# Minibinder mutations against a hemerythrin-like protein

The target is a hemerythrin-like domain-containing protein from Campylobacterales.

Target sequence: MLIEYDEIPQVAMDFMNEVHKEDVDLINAIFEHILAYDGSEKSAATIDNLYTQWIDHTVIHFQNEEIKMQEMHFPPYLAHKGEHDRALQEMRDLFTHWQQYRDIKVLKIYFIETLPAWLHNHISTMDTVTARFFATGQSACGG

Starting binder sequence: HLSRKDYEQLMRMFLRLALQNVKTFPMDELERFYRFLRRQLEEQGGTDDINAAFQRLRRLYEERKAQ

In silico complex, binder last:
Amino acid sequence: MLIEYDEIPQVAMDFMNEVHKEDVDLINAIFEHILAYDGSEKSAATIDNLYTQWIDHTVIHFQNEEIKMQEMHFPPYLAHKGEHDRALQEMRDLFTHWQQYRDIKVLKIYFIETLPAWLHNHISTMDTVTARFFATGQSACGG
Amino acid sequence: HLSRKDYEQLMRMFLRLALQNVKTFPMDELERFYRFLRRQLEEQGGTDDINAAFQRLRRLYEERKAQ
């Protein structure tokens, strides 16, 4: 298992904590199939299917947060959306490369070295401040 | 409640994104974001690099506002 649930910080909004768990489940499922990849097209197609589900889930998750940030006039909205856009583009570019070359090594390195660190940082900083604002209307960053 | 380390990391990320987009953000949203960053630094402080980045943002924001 690449990511344990207890490695992911909890934030002030239950709906965000639930979506973060769903992200972890998809990421772990993809990683299991990355490790099991045997070079066959059947093995590759399983990764394609799960990765597509992960992109689709991420698009919906980010859009829902962004809509709420806009509705509540969250002051750092543009920065949070900007990081969402950057991360999603990175996921899509990696998927395009994987589809084109079946480059399992690049996919595996991203999942081990980049993705867990990014997810933990994003949740513990941007999502924490955002969720606190959703719950209280207060936009303070610090503890 | 963010740790000091997480606060500083978040402020660096916010300032980087603000500086990259200061000319293109809608003005009302940029003003709200700028006031938020200023308030955080007034209340919680920064590091030398965070303060320098904020001063660059302030200069660019004021230039855009004057146009």

All structures and binding effects described here are computed predictions, not measurements.

## Candidate 1: F14L

Problem: Is F14L, in the binder's first helix, predicted to weaken or strengthen association with the target?

Solution: It is predicted to weaken it. Binder Phe14 rests against target Pro76, Ala79 and Met126, whereas the leucine variant cannot be placed reliably on the target. Leucine is also hydrophobic, so this patch may need the breadth of an aromatic ring. The starting design remains the parent, the best design so far and the basis for the next mutation.

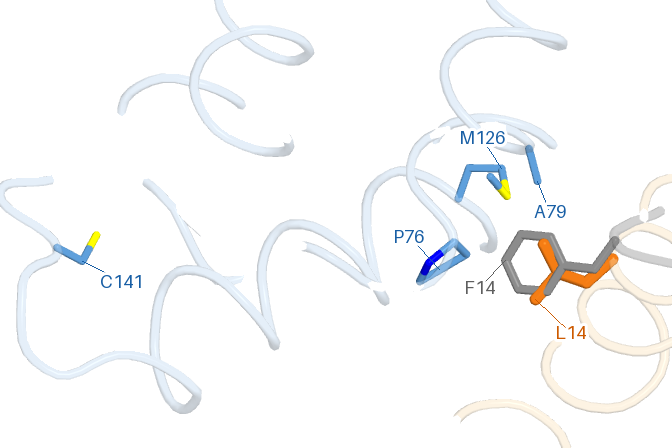
F14L is shown with the old side chain in gray, the new one in orange, and target Pro76, Ala79, Met126 and Cys141 in blue. Each close-up shows one of several predicted models, with close polar atoms joined by dashes; the text goes by what most predictions agree on, which may be fewer bonds.

## Candidate 2: L17F

Problem: Is L17F, in the first helix, an upgrade over the parent for predicted binding?

Solution: Yes, it's a large upgrade. Binder Leu17 touches only target Ala79, while Phe17 also reaches Leu78 and Gly82. Alanine and glycine leave a shallow surface on the target helix, which a broad ring probably covers better. L17F is carried forward.

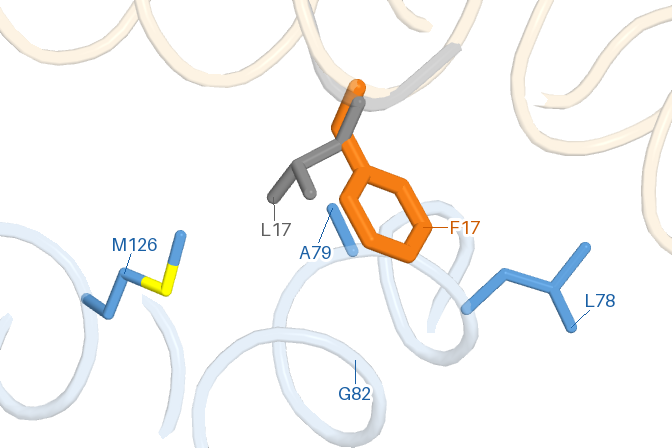
L17F is shown with target Leu78, Ala79, Gly82 and Met126.

## Candidate 3: R32K

Problem: I need predicted binding at least as good as the parent's. Does R32K, in the second helix, clear that bar?

Solution: No, it falls far short. Binder Arg32 lies against target His73 and Pro75, but lysine only grazes Pro75. Elsewhere, binder Leu2 loses target Val129 and Cys141, and binder Gln9 replaces Asp6 against target Thr125. Since the positive charge is preserved, arginine's reach and flat guanidinium group are probably what suit this loop.

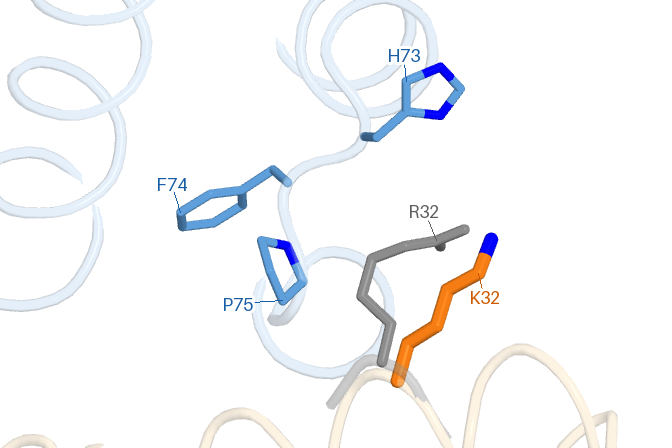
R32K is shown beside target His73, Phe74 and Pro75.

## Candidate 4: F33L

Problem: After F33L, in the second helix, how well is this binder expected to bind?

Solution: Probably much less well than before. Binder Phe33 spans target Pro75, Pro76 and Ala79, while leucine keeps only Pro76. Binder Leu2 and Tyr7 also lose target Cys141, and binder Arg32 loses target His73. Aromatic faces pair well with proline rings, and this pairing may help seat the whole binder.

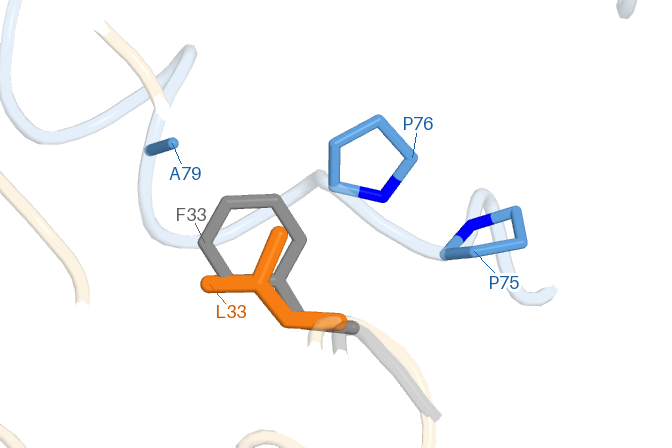
F33L appears with target Pro75, Pro76 and Ala79.

## Candidate 5: F36M

Problem: Does F36M, in the second helix, weaken or strengthen the modelled association?

Solution: It weakens it greatly in the prediction. Binder Phe36 bridges two target loop segments, touching Pro75 and Pro76 in one and Ser139 and Cys141 in the other. The methionine variant has no dependable bound arrangement, so its contacts are unknown. A flexible chain may be a poor substitute for a rigid ring here.

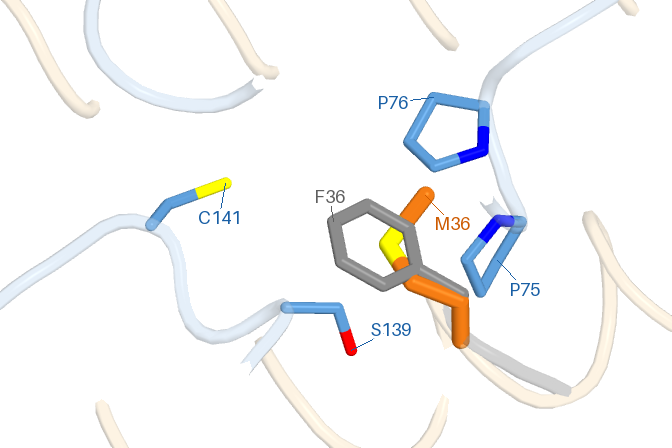
The F36M variant is laid onto the parent's pose, with target Pro75, Pro76, Ser139 and Cys141.

## Candidate 6: F14Y

Problem: Is F14Y, in the first helix, an upgrade over the parent for computed binding?

Solution: Yes, it's a substantial upgrade. Binder Tyr14 meets target Pro76, Ala79 and Met126 just as phenylalanine does, so the contacts do not explain the gain. Tyrosine keeps the ring that leucine lacks and adds a hydroxyl, which might suit a partly exposed edge of the patch. F14Y joins L17F in the parent.

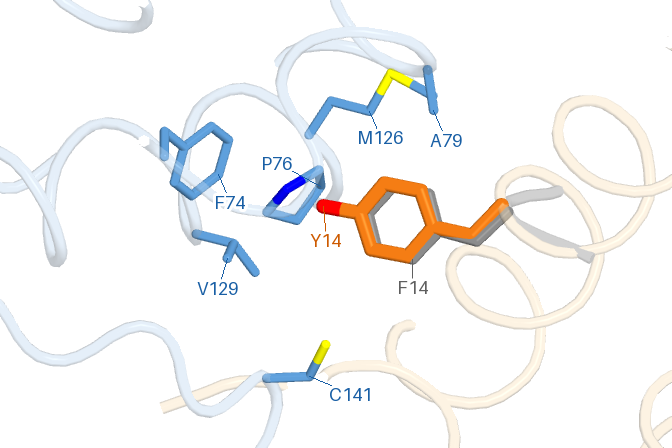
F14Y is shown among target Phe74, Pro76, Ala79, Met126, Val129 and Cys141.

## Candidate 7: L10G

Problem: I need a binder predicted to at least match the parent. Does L10G, in the first helix, qualify?

Solution: No, it misses by a wide margin. Binder Leu10 nestles among target Thr125, Met126, Val129 and Cys141, and with glycine the binder's placement becomes uncertain. Glycine removes the hydrophobic side chain and tends to destabilize helices, and either effect could contribute.

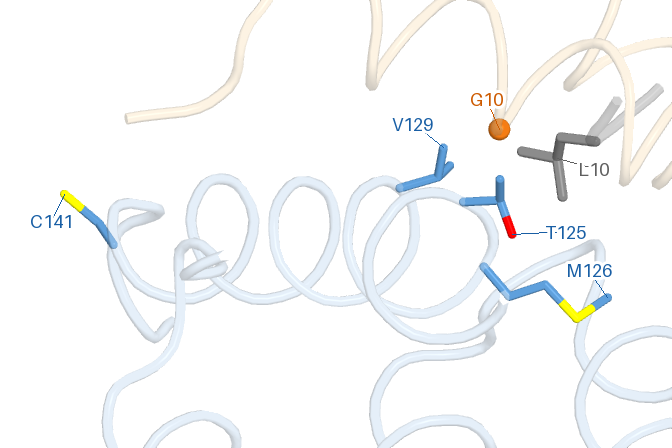
L10G appears with target Thr125, Met126, Val129 and Cys141.

## Candidate 8: Q44Y

Problem: After Q44Y, in the second helix, how well is the binder predicted to bind?

Solution: Probably about as well as before. Binder Gln44 only brushes target Cys141 and Gly142. Tyrosine settles against Gly142 and hydrogen-bonds to its backbone, but contact so near the chain's end, which may be mobile, seems to add little. The parent keeps Gln44.

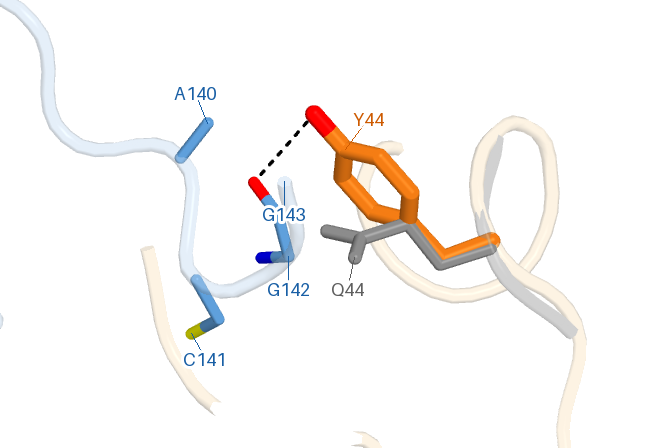
Q44Y is shown near target Ala140, Cys141, Gly142 and Gly143.

## Candidate 9: Q40M

Problem: Does Q40M, in the second helix, weaken or strengthen the predicted association?

Solution: It does neither. Binder Gln40 touches target Ala140 and Cys141 and hydrogen-bonds to the Cys141 backbone, while methionine retains only the packing against Cys141. Binder Phe33 gains target Pro75, and binder Gln44 gains target Cys141 as binder Tyr7 loses it. These shifts may cancel, or the hydrogen bond may be worth little. The parent is unchanged.

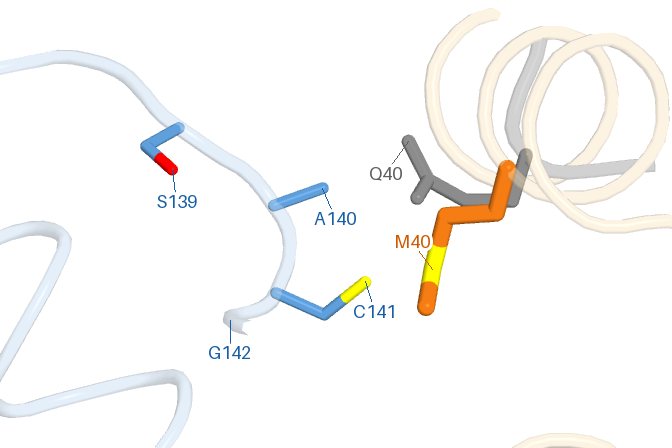
Q40M is shown with target Ser139, Ala140, Cys141 and Gly142.

## Candidate 10: F25A

Problem: Is F25A, in the loop between the binder's first and second helices, an upgrade for predicted binding?

Solution: Yes, it's an upgrade. Binder Ala25 still touches target Leu78, as Phe25 does in the parent. Meanwhile, binder Glu29 gains target Tyr77, and binder Phe33 gains target Pro75 and Leu78. Removing bulk from the loop plausibly lets the second helix settle closer. F25A is carried forward with F14Y and L17F.

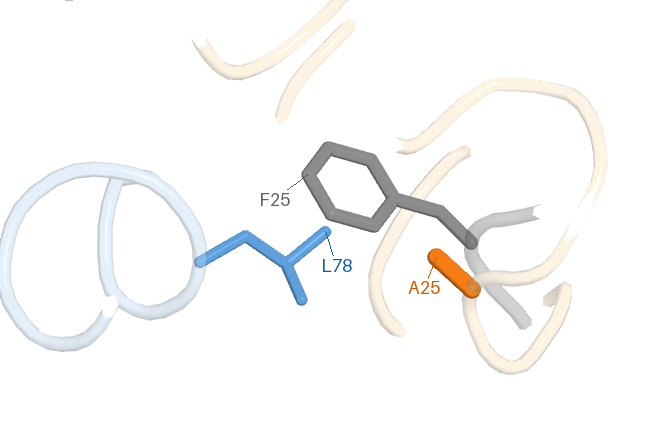
F25A is shown beside target Leu78.

## Candidate 11: Q44R

Problem: I need computed binding no worse than the parent's. Does Q44R, in the second helix, clear that bar?

Solution: Yes, it matches it. In this parent, binder Gln44 rests on target Gly142. Arginine merely skims target Cys141 and Gly142, and binder Leu10 loses its contact with Cys141. With glutamine, tyrosine and arginine faring alike, position 44 appears peripheral. The mutation is not kept.

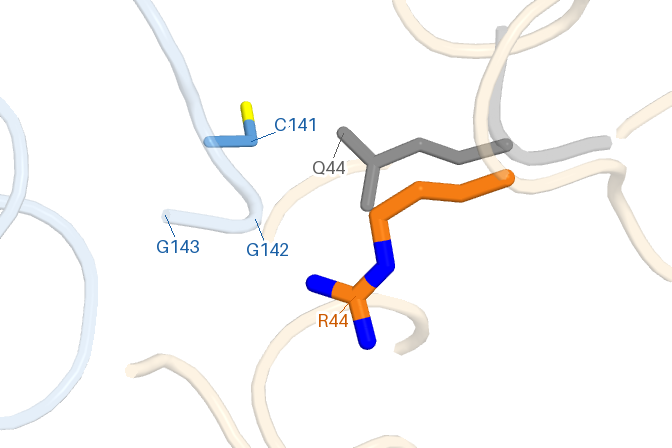
Q44R appears with target Cys141, Gly142 and Gly143.

## Candidate 12: Q40I

Problem: After Q40I, in the second helix, how well is the binder expected to bind?

Solution: Probably about as well as the parent, which stays in place. Isoleucine keeps contact with target Cys141 but gives up glutamine's backbone hydrogen bond and its contact with target Ala140. An exposed hydrogen bond competes with water, which could explain why it is dispensable.

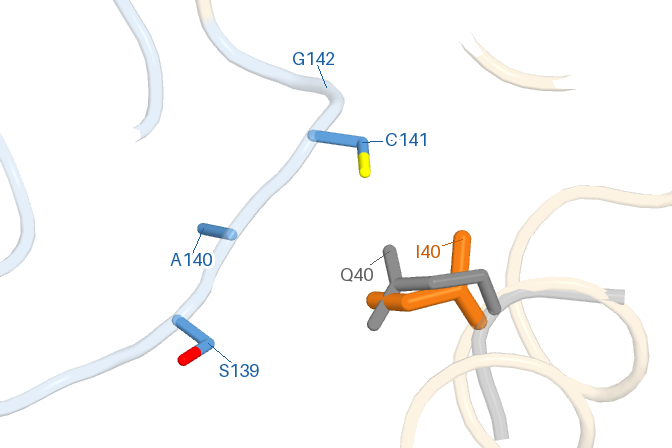
Q40I is shown near target Ser139, Ala140, Cys141 and Gly142.

## Candidate 13: H1Q

Problem: Does H1Q, at the binder's amino terminus, weaken or strengthen the computed association?

Solution: It does neither. Binder His1 lies against target Gly142 and Gly143, whereas glutamine makes only glancing contact with target Arg132 and Gly142. Chain ends often fray, so packing between them probably contributes little. The parent retains His1.

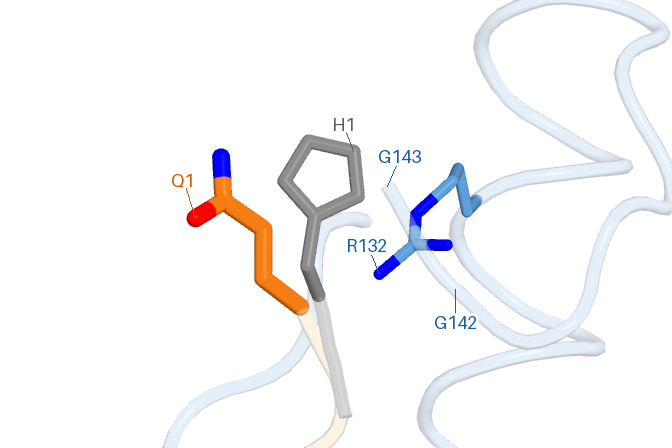
H1Q is shown with target Arg132, Gly142 and Gly143.

## Candidate 14: Q40M

Problem: Now that the parent carries F25A, is Q40M in the second helix an upgrade for predicted binding?

Solution: No, it's a sideways move and is not kept. Binder Gln40's contacts with target Ala140 and Cys141 disappear, hydrogen bond included, and methionine finds no lasting partner. Binder Leu2 and Leu10 lose target Cys141, and Leu2 also loses target Val129. With no new contacts to offset these losses, the result suggests that they matter little.

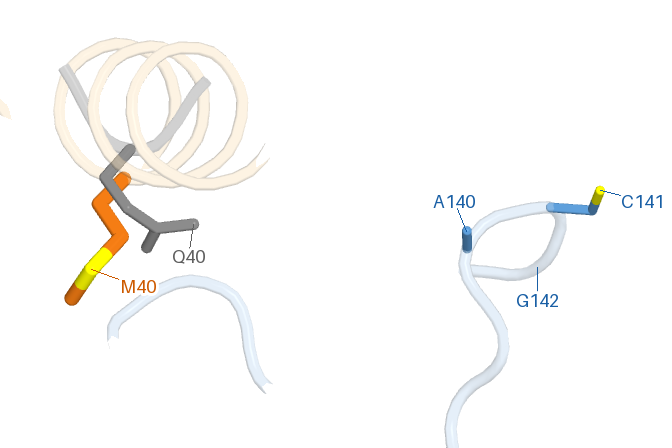
Q40M appears beside target Ala140, Cys141 and Gly142.

## Candidate 15: Q40Y

Problem: I need modelled binding at least equal to the parent's. Does Q40Y, in the second helix, deliver it?

Solution: Yes, it matches the parent, without replacing it. Tyrosine trades glutamine's packing and hydrogen bond at target Ala140 and Cys141 for a faint touch on Val129. Binder Leu2, Tyr7 and Leu10 all lose target Cys141, which suggests that their contacts with this cysteine are expendable.

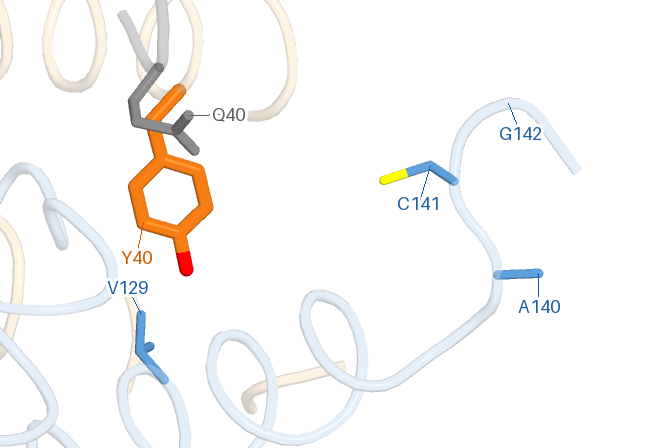
Q40Y is shown with target Val129, Ala140, Cys141 and Gly142.

## Candidate 16: Q9R

Problem: After Q9R, in the first helix, how well is the binder predicted to bind?

Solution: Probably about as well as before. Binder Gln9 hydrogen-bonds to target Asn121, and arginine does the same while also leaning against it. Either long polar side chain seems adequate, and the parent keeps Gln9.

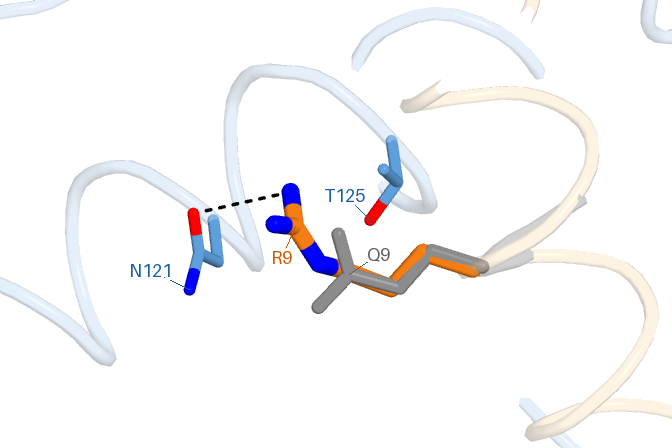
Q9R is shown near target Asn121 and Thr125.

## The design with F14Y, L17F and F25A

Candidate 10 is the best overall, with predicted binding far better than the start's and a confidently modelled interface.

Final binder sequence: HLSRKDYEQLMRMYLRFALQNVKTAPMDELERFYRFLRRQLEEQGGTDDINAAFQRLRRLYEERKAQ

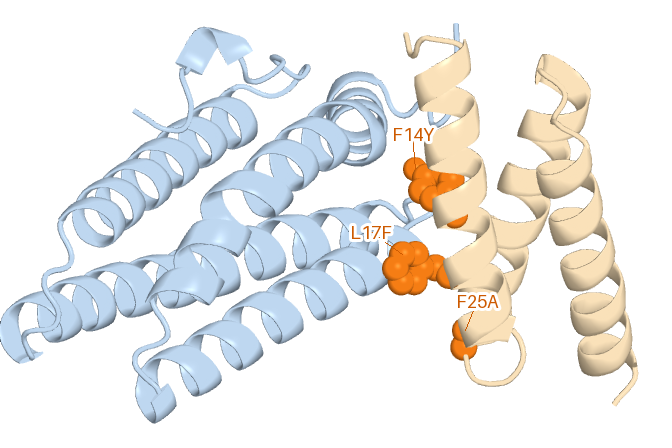
The whole final complex shows the target in pale blue and the binder in pale orange, with the F14Y, L17F and F25A side chains as orange spheres.

## What this target wants from a binder

The predictions favor aromatic side chains over the target's prolines and the neighboring helical surface. Binder Tyr14 and Phe17 cover the region around target Ala79 and Met126, while binder Phe33 and Phe36 meet target Pro75 and Pro76. The predictions also favor hydrophobic binder Leu10 by target Met126 and Val129, binder Arg32 against target His73 and Pro75, and a small residue at binder position 25 beside target Leu78.

They argue against leucine at binder position 14, 17 or 33, methionine at 36, glycine at 10, lysine at 32 and phenylalanine at 25. Binder positions 1, 9, 40 and 44 tolerate the mutations tried, and contacts gained or lost there leave predicted binding about the same.